# Mutating a minibinder against leucine-rich repeat-containing protein 51

The target is leucine-rich repeat-containing protein 51 from *Macaca mulatta*.

Target sequence: MNKRDYMNTSVQEPPLDYSFRSIHVIQDLVNEEPRTGLRPLKRSKSGKSLTQSLWLNNNVLNDLRDFNQVASQLLEHPENLAWIDLSFNDLTSIDPVLTTFFNLSVLYLHGNSIQHLGEVNKLAVLPRLRSLTLHGNPMEEEKGYRQYVLCTLPHITTFDFSGVTKADRTTAEVWKRMNIKPKKARIKQNTL

Starting binder sequence: MIIIRIPKEYAKRPNAFSIARSIFKSLVDMGEIEEDPDSFDADYVELFLSDDSDEASFIYRPR

In silico complex, binder last:
């Protein structure tokens, strides 16, 4: 019994749980056994999981190359993947492969080694992202950490497990105006 | 009562409580439990280790 005994009595599909497996290479997931809870994982006729949640926390991943291909080998409907837990790994950046999961709603990246606040810009294209964690990364020490993330991702409702309030949004906008110089506007010449 | 289990190897690490707290908060975020995400603290959580298991249990008891 591992991470979430309570969840295994839920009506939701159980997560595909590869947590605490010391996995270094994402491709090795296809050869690993996921953790079992109280409820068995439902699988399609091809043997792929029907879940929308993938737990990879507490491994030693530093590279997500080909993650979308690996996800397609594990999940019958990788396009429905809505929850990815990558917390407590060794990631140094936010890989754009994560944006291929267009229905992603929850992404946990806390406790990694992500260096630069600008990495957050890569997530801005995700239309359904609502809950994100990034604390416990070196980028957290940059000035304006929370304000920058909230400005860059205007639609998230939870950040670092804390609800995003209207006051938070206002504070972030003021901070942006005082600390980030806007790019000059460009006027396309062929439309004047 | 909510029980968070992690392997004993991870329960021996200095960040063991942070790991367990993150799991608790993720369950709240998922809607799987109806707790205050900030209530996972030393006043509500007891760590249990048994020689009969290779897992540690963080036992949360709400008021």
């Amino acid at each position: 019994m591992n991470k979430r005994d309570y969840m295994n009595t839920s009506v939701q599909e159980p997560p595909l749980d590869y947590s605490f497996r010391s996995i270094h290479v994402i491709q090795d997931l296809v050869n690993e056994e996921p953790r079992t809870g109280l409820r068995p994982l439902k699988r399609s006729k091809s043997g792929k999981s029907l879940t929308q949640s993938l737990w990879l926390n507490n491994n030693v991943l530093n590279d997500l190359r080909d993650f979308n291909q690996v996800a397609s080998q594990l999940l019958e409907h990788p396009e429905n993947l809505a929850w990815i837990d990558l917390s407590f790994n060794d990631l140094t950046s936010i890989d754009p492969v994560l944006t291929t999961f267009f229905n992603l709603s929850v992404l946990y990246l806390h406790g990694n080694s992500i260096q630069h606040l600008g990495e957050v810009n890569k997530l801005a294209v995700l239309p359904r992202l609502r809950s994100l964690t990034l604390h416990g990364n070196p980028m957290e020490e940059e000035k304006g950490y929370r304000q920058y993330v909230l400005c860059t991702l205007p639609h998230i409702t939870t950040f670092d497990f804390s609800g995003v309030t209207k006051a938070d949004r206002t504070t972030a906008e003021v901070w942006k105006r005082m600390n980030i110089k806007p790019k000059k506007a460009r006027i396309k010449q062929n439309t004047l | 009562m909510i029980i968070i289990r992690i392997p004993k190897e991870y329960a021996k690490r200095p960040n063991a409580f942070s790991i367990a707290r993150s799991i608790f908060k993720s369950l709240v975020d998922m809607g799987e439990i109806e707790e205050d995400p900030d209530s996972f603290d030393a006043d509500y959580v007891e760590l249990f280790l048994s020689d009969d298991s290779d897992e540690a249990s963080f036992i949360y008891r709400p008021r």

All structures and binding effects here are model predictions, and experiments might show otherwise.

## Step 1: Glu32→Trp + Ile33→Gly + Glu55→Trp

The binder with these mutations is predicted to bind more weakly than the starting design, which remains the reference, the best design so far. Loop residue 32 trades target Met7 for Arg4, Thr9 and Val11, while Gly33 only grazes Arg4. In the third strand, Trp55 lies against target Arg35 and loses the glutamate's hydrogen bond to the Met1 backbone. The binder shifts, and its new contacts apparently do not compensate.

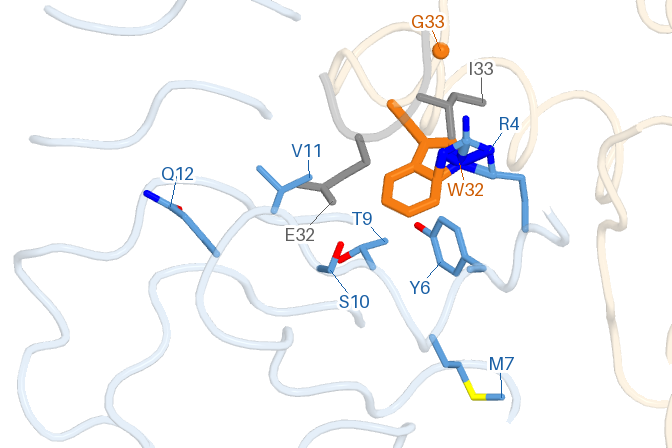
Glu32→Trp and Ile33→Gly near target Arg4, Met7, Thr9 and Val11, with old side chains gray, new ones orange and target residues blue. Throughout, dashed lines are the polar contacts of just the one model drawn; the text counts only contacts that most of the models share.

## Step 2: Pro7→Trp + Leu27→Ile + Ile33→Ser

Predicted binding is greatly weakened relative to the reference, and no reliable complex emerges. Of the replaced residues, only Pro7, in the first strand, has a steady contact, against target Phe20. A bulky indole may not fit there, although the other two mutations could disturb the binder's fold.

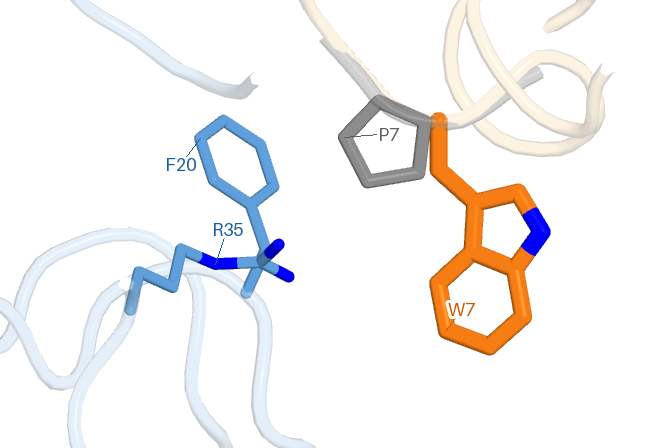
Pro7→Trp overlaid on the reference pose, near target Phe20 and Arg35.

## Step 3: Ile23→Glu + Asp29→Arg + Leu49→Ile

These mutations are expected to raise affinity, and all three enter the new reference. In the second helix, Glu23 keeps the isoleucine's contact with target Phe20 and adds a hydrogen bond to Asn57. Arg29 gives up the aspartate's hydrogen bonds to target Tyr108 and Ser131 to lie against Trp83, an aromatic surface suited to a long cationic side chain. Loop residue 49 makes no steady contact in either form.

The binder also resettles, moving its Ser26 from target Tyr108 onto Trp55 and Trp83. The gain cannot be assigned to one mutation.

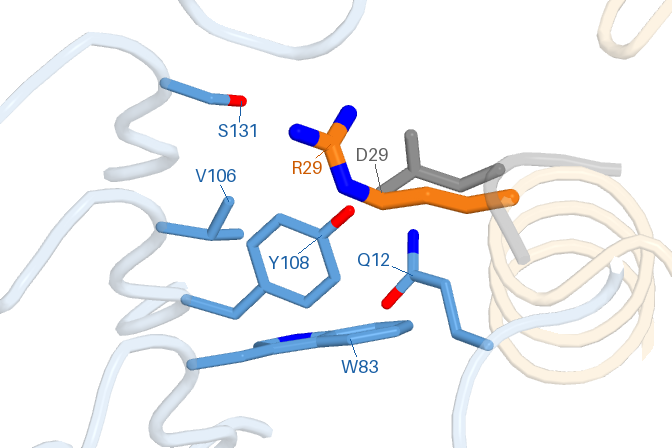
Asp29→Arg near target Trp83, Tyr108 and Ser131, with the old binder overlaid on the new pose.

## Step 4: Ser18→Pro + Ser26→Glu + Glu32→Asp

Introducing these mutations is predicted to lower binding sharply, leaving no dependable pose. Glu26 puts a larger, charged group where serine fits against target Trp55 and Trp83, near acidic Asp85. Pro18 may distort the second helix, and Asp32 shortens the side chain that pairs with target Arg39. Any of these could contribute.

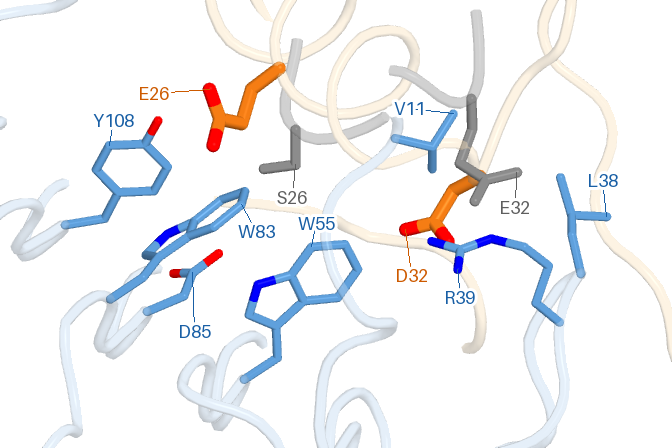
Glu32→Asp and Ser26→Glu overlaid on the reference pose, near target Arg39, Trp55, Trp83 and Asp85.

## Step 5: Ile6→Met + Ile19→Val + Glu32→Pro

With this variant, binding is expected to fall far below the reference, and the binder cannot be placed with confidence. In the reference, Ile6 and Ile19 both touch target Phe20, and Ile19 also reaches Phe88. Reshaping both may loosen this hydrophobic cluster, while Pro32 cannot form the salt bridge to target Arg39.

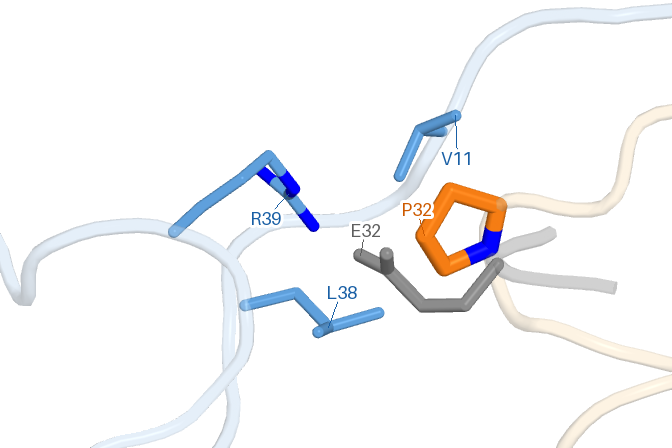
Glu32→Pro overlaid on the reference pose, near target Val11, Leu38 and Arg39.

## Step 6: Arg29→Asn + Gly31→Val + Glu55→Trp

This binder is a much weaker predicted hit than the reference. Asn29 leaves target Trp83 and only brushes Tyr108 and Phe161, Val31 meets target Tyr6, and binder Trp55 loses the glutamate's salt bridge to Arg35. In the shifted pose, binder Ser26 leaves both target tryptophans and Glu23 approaches the like-charged target Asp85. Lost packing and poorer charge pairing plausibly combine.

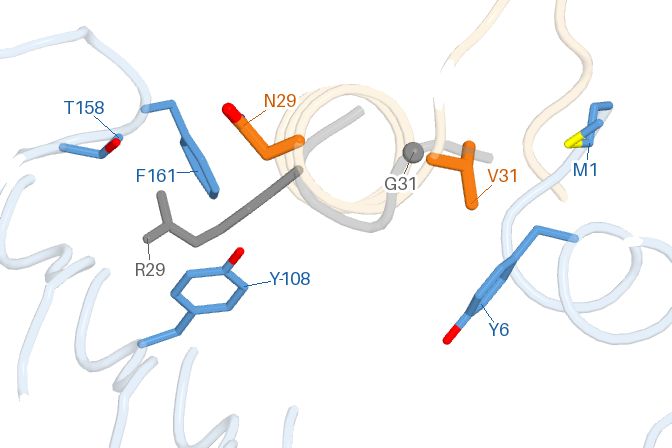
Arg29→Asn and Gly31→Val near target Tyr6, Tyr108 and Phe161, with the old binder overlaid on the new pose.

## Step 7: Pro7→Leu + Tyr10→Phe + Ser18→Met

The binding prediction is much worse than for the reference, with no trustworthy pose. Pro7 and the first helix's Tyr10 normally lie against target Phe20, and the tyrosine hydrogen-bonds to the Asn58 backbone, which phenylalanine cannot do. Ser18 only grazes target Phe88. Replacing Pro7 is shared with step 2, making it a suspect without isolating it.

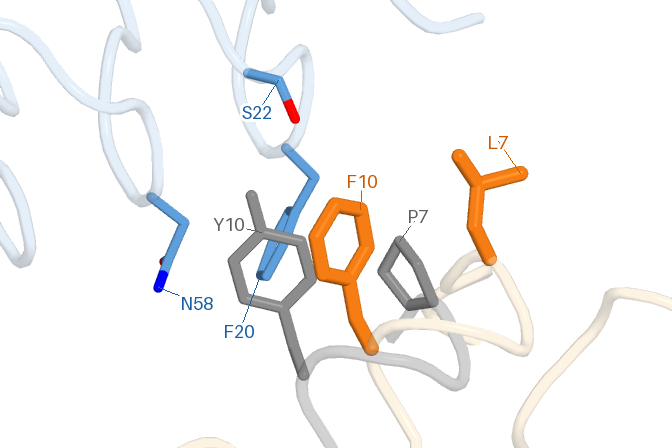
Tyr10→Phe and Pro7→Leu overlaid on the reference pose, near target Phe20 and Asn58.

## Step 8: Tyr10→Leu + Arg29→Met + Glu32→Ile

These mutations are expected to lower affinity substantially. Leu10 keeps target Phe20 but loses Asn58, perhaps for lack of an aromatic ring's reach. Met29 still lies against target Trp83, without arginine's charge. Ile32 leaves target Leu38 and Arg39 for Tyr6 and the Asn8 backbone, sacrificing the salt bridge.

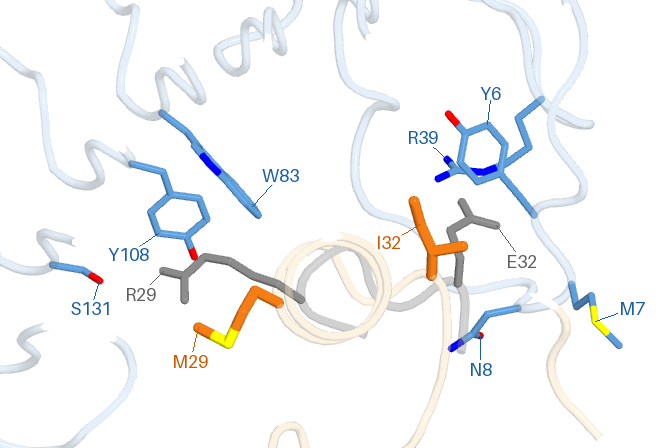
Arg29→Met and Glu32→Ile near target Tyr6, Asn8, Arg39 and Trp83.

## Step 9: Lys25→Tyr + Ser26→Ala + Met30→Ser

Introducing this set is predicted to lower binding. Tyr25 stays on target Phe161, and Ala26 on Trp55 and Trp83. Ser30 touches those tryptophans too, but loses the methionine's contacts with target Gln12 and Pro15. A small polar residue probably fills this space poorly, and a new salt bridge from binder Glu23 to target Arg35 does not rescue the variant.

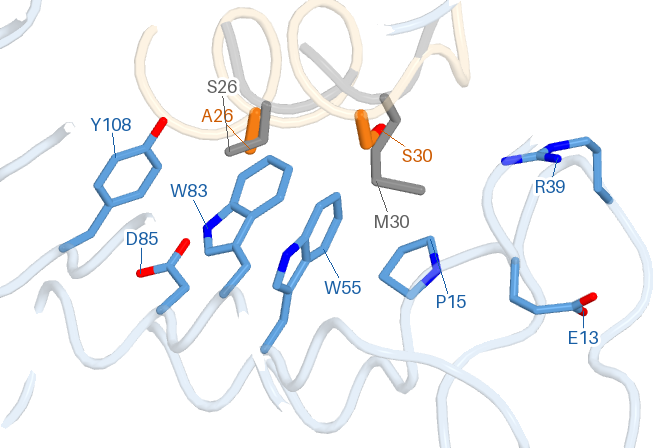
Met30→Ser and Ser26→Ala near target Pro15, Trp55 and Trp83.

## Step 10: Ile19→Gln + Lys25→Arg + Glu32→Arg

Binding of this variant is expected to drop steeply, and no convincing complex forms. Gln19 brings a polar amide to the site against target Phe20 and Phe88. Arg32 puts a positive charge where glutamate pairs with target Arg39. Both look more disruptive than the conservative change at position 25, beside target Phe161.

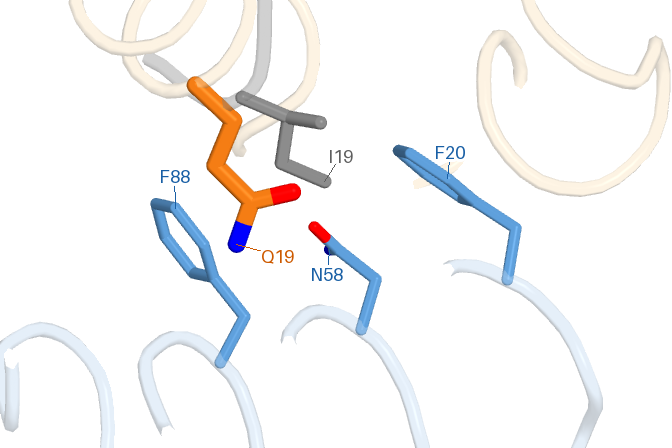
Ile19→Gln overlaid on the reference pose, near target Phe20, Asn58 and Phe88.

## Step 11: Arg29→Gln + Glu32→Asp + Asp38→Glu

The resulting binder is a weaker predicted hit than the reference. Gln29 keeps target Trp83, and Asp32 keeps the Arg39 salt bridge but loses Leu38. Binder loop residue 38 only skims target Phe161 either way. The contacts explain little, though lost packing at 32 or lost charge at 29 may matter.

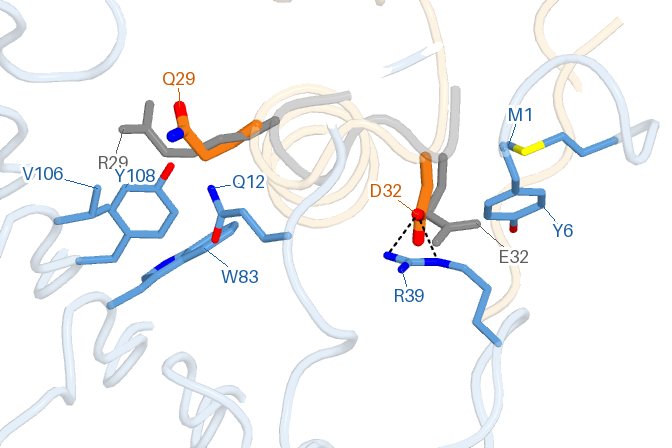
Arg29→Gln and Glu32→Asp near target Arg39, Trp83 and Tyr108.

## Step 12: Ser22→Glu + Ser26→Arg + Glu32→Gln

Predicted binding is severely weakened, and the pose is unresolved. The reference's Ser22 hydrogen-bonds to target His110, and its Ser26 sits against Trp55 and Trp83. Long side chains may push this helix off the surface; position 26 has now lost in combinations carrying either charge. Gln32 also removes the charge that pairs with target Arg39.

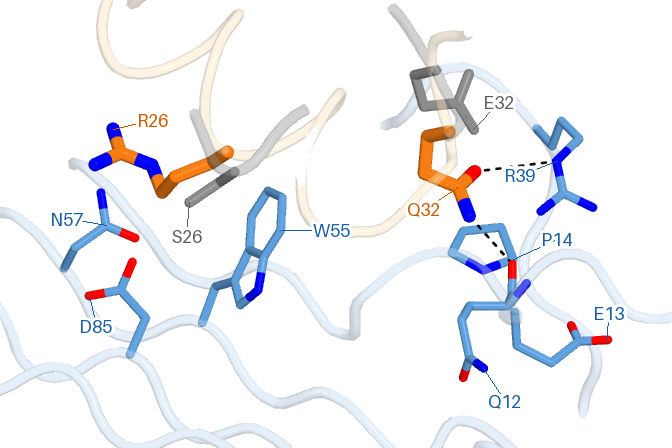
Ser26→Arg and Glu32→Gln near target Arg39, Trp55 and Asp85.

## Step 13: Ser18→Asp + Lys25→Tyr + Met30→Phe

These mutations are expected to leave affinity about the same, so the reference stays. Asp18 remains marginal to target Phe88, and Tyr25 keeps Phe161. Phe30 retains the methionine's partners and adds target Ser53, Trp55 and a backbone hydrogen bond to Gln12. Binder Ser26, however, loses both tryptophans, so the larger ring may gain packing at its neighbor's expense.

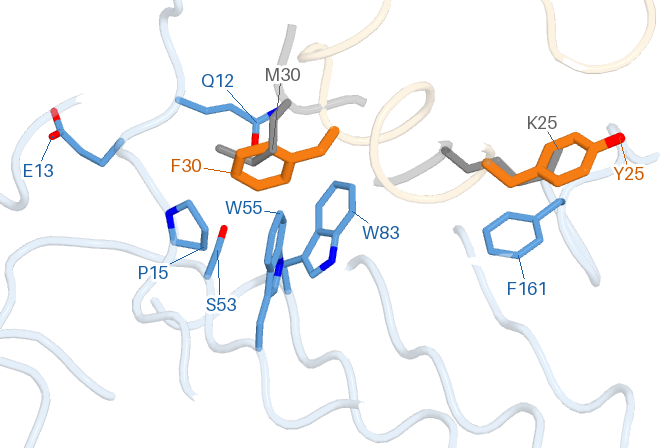
Met30→Phe and Lys25→Tyr near target Gln12, Pro15, Trp55, Trp83 and Phe161.

## Step 14: Tyr10→Trp + Glu23→Arg + Leu27→Val

Introducing these mutations is predicted to leave binding essentially intact, and they are not carried forward. Trp10 loses the hydrogen bond to target Asn58 but extends its packing to Asn59 and Phe88. Arg23 stays on target Phe20 and exchanges Asn57 for a salt bridge to Asp17 and a hydrogen bond to Ser19. Val27 moves closer to target Trp55. Position 23 apparently finds partners with either charge.

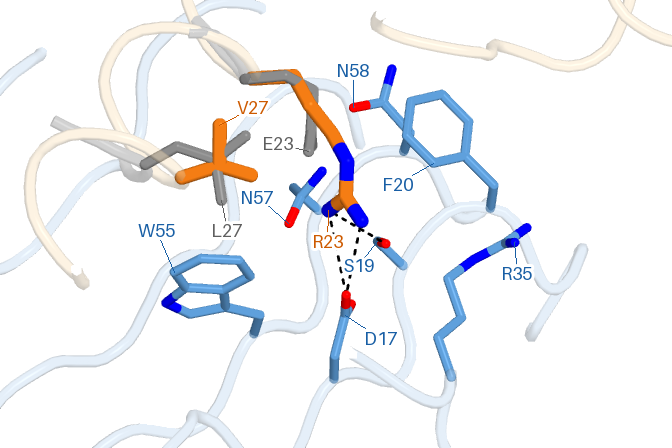
Glu23→Arg and Leu27→Val near target Asp17, Ser19, Phe20, Trp55 and Asn57.

## Step 15: Tyr10→Phe + Met30→Leu + Asp38→Asn

With this variant, binding is expected to increase, and it becomes the reference. Phe10 still lies against target Phe20 and Asn58, so the tyrosine's hydrogen bond appears dispensable. Leu30 keeps target Gln12 and Pro15 and trades Trp83 for Trp55. Asn38 remains peripheral to target Phe161, while binder Ser18 settles onto Phe88. Better hydrophobic fit is a plausible cause, but no mutation is isolated.

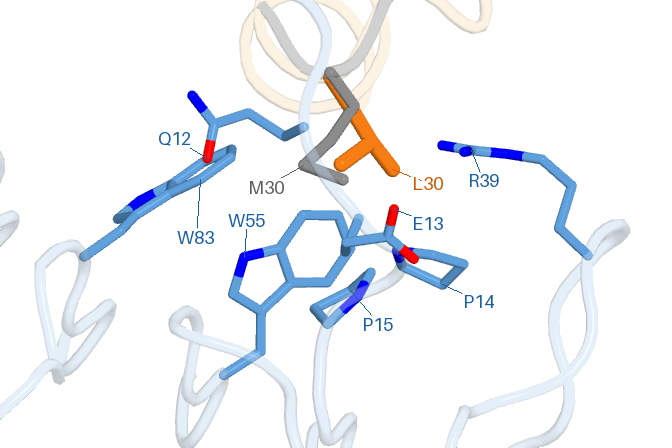
Met30→Leu near target Gln12, Pro15, Trp55 and Trp83.

## Step 16: Ser18→Glu + Lys25→His + Ser26→Thr

This binder is predicted to be a weaker hit than the new reference. Glu18 only grazes target Phe88, while His25 keeps Phe161. Thr26 still touches target Trp55 and Trp83, but the pose shifts and binder Leu30 loses target Pro15. Threonine's extra methyl group may crowd the tryptophans.

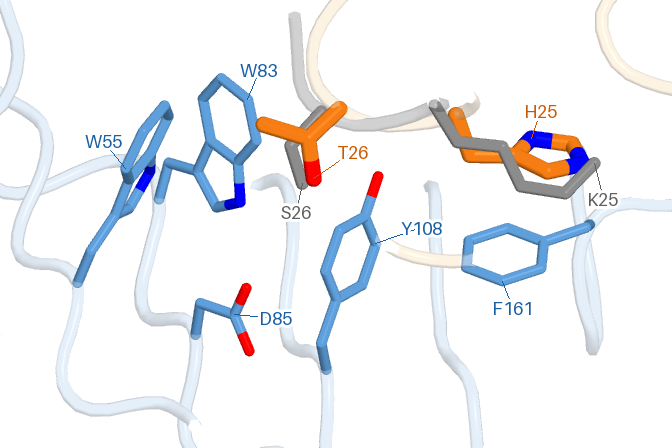
Ser26→Thr and Lys25→His near target Trp55, Trp83 and Phe161.

## Step 17: Ser18→Glu + Lys25→His + Glu34→Ser

Predicted binding is roughly unchanged, and the reference is retained. Glu18 rests on target Phe88 and His25 on Phe161. Loop residue 34 loses its salt bridge to target Arg4, and binder Glu23 leaves Phe20 and Asn57. In possible compensation, binder Ser22 packs against target His110 and Asn38 hydrogen-bonds to the Phe161 backbone. Since step 16 shares the first two mutations, Ser26→Thr is the likely cause of the loss there.

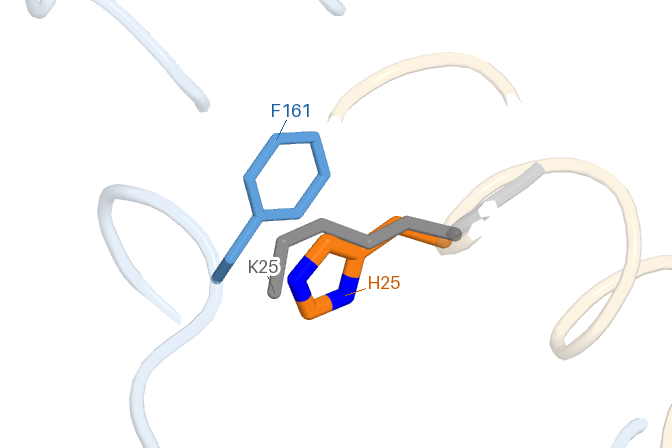
Lys25→His beside target Phe161.

## The final design

The best design comes from step 15 and carries Tyr10→Phe + Ile23→Glu + Asp29→Arg + Met30→Leu + Asp38→Asn + Leu49→Ile. It is predicted to bind better than the starting design, with a confidently modelled interface.

Final sequence: MIIIRIPKEFAKRPNAFSIARSEFKSLVRLGEIEEDPNSFDADYVELFISDDSDEASFIYRPR

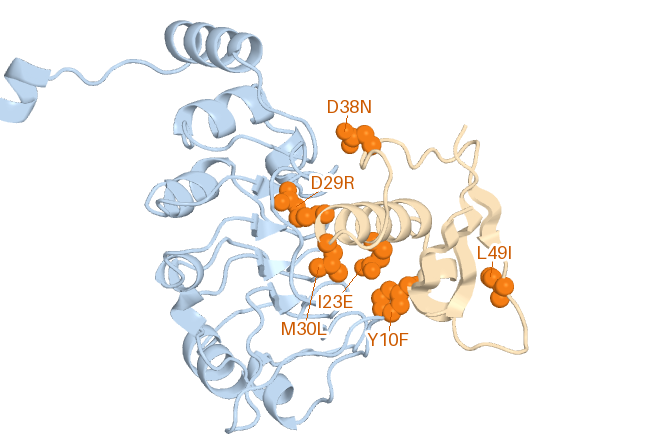
The final complex, with the target pale blue, the binder pale orange and side chains that differ from the start as orange spheres.

## What this target wants from a binder

Because mutations come in groups, these preferences are inferences. The predictions favor hydrophobic cover for target Phe20 and Phe88, supplied by binder Ile6, Pro7, Ile19 and an aromatic residue at 10. Every variant replacing Ile6, Pro7 or Ile19 loses its pose.

Along the second helix, they favor serine at 22, hydrogen-bonded to target His110, and at 26, against Trp55 and Trp83. Arginine suits 29, where it finally lies on target Trp83 and Val106 and hydrogen-bonds to Tyr108. Position 30 suits a sizable hydrophobic residue, with leucine in the best design. Positions 18, 23 and 25 are more permissive.

At the edges, the predictions favor binder Glu32 and Glu55, paired with target Arg39 and Arg35, while the bridge from Glu34 to target Arg4 seems expendable. They disfavor enlarging Ser22 or Ser26, shortening Arg29, placing polar residues at 19 or 30, and replacing Glu32 or Glu55.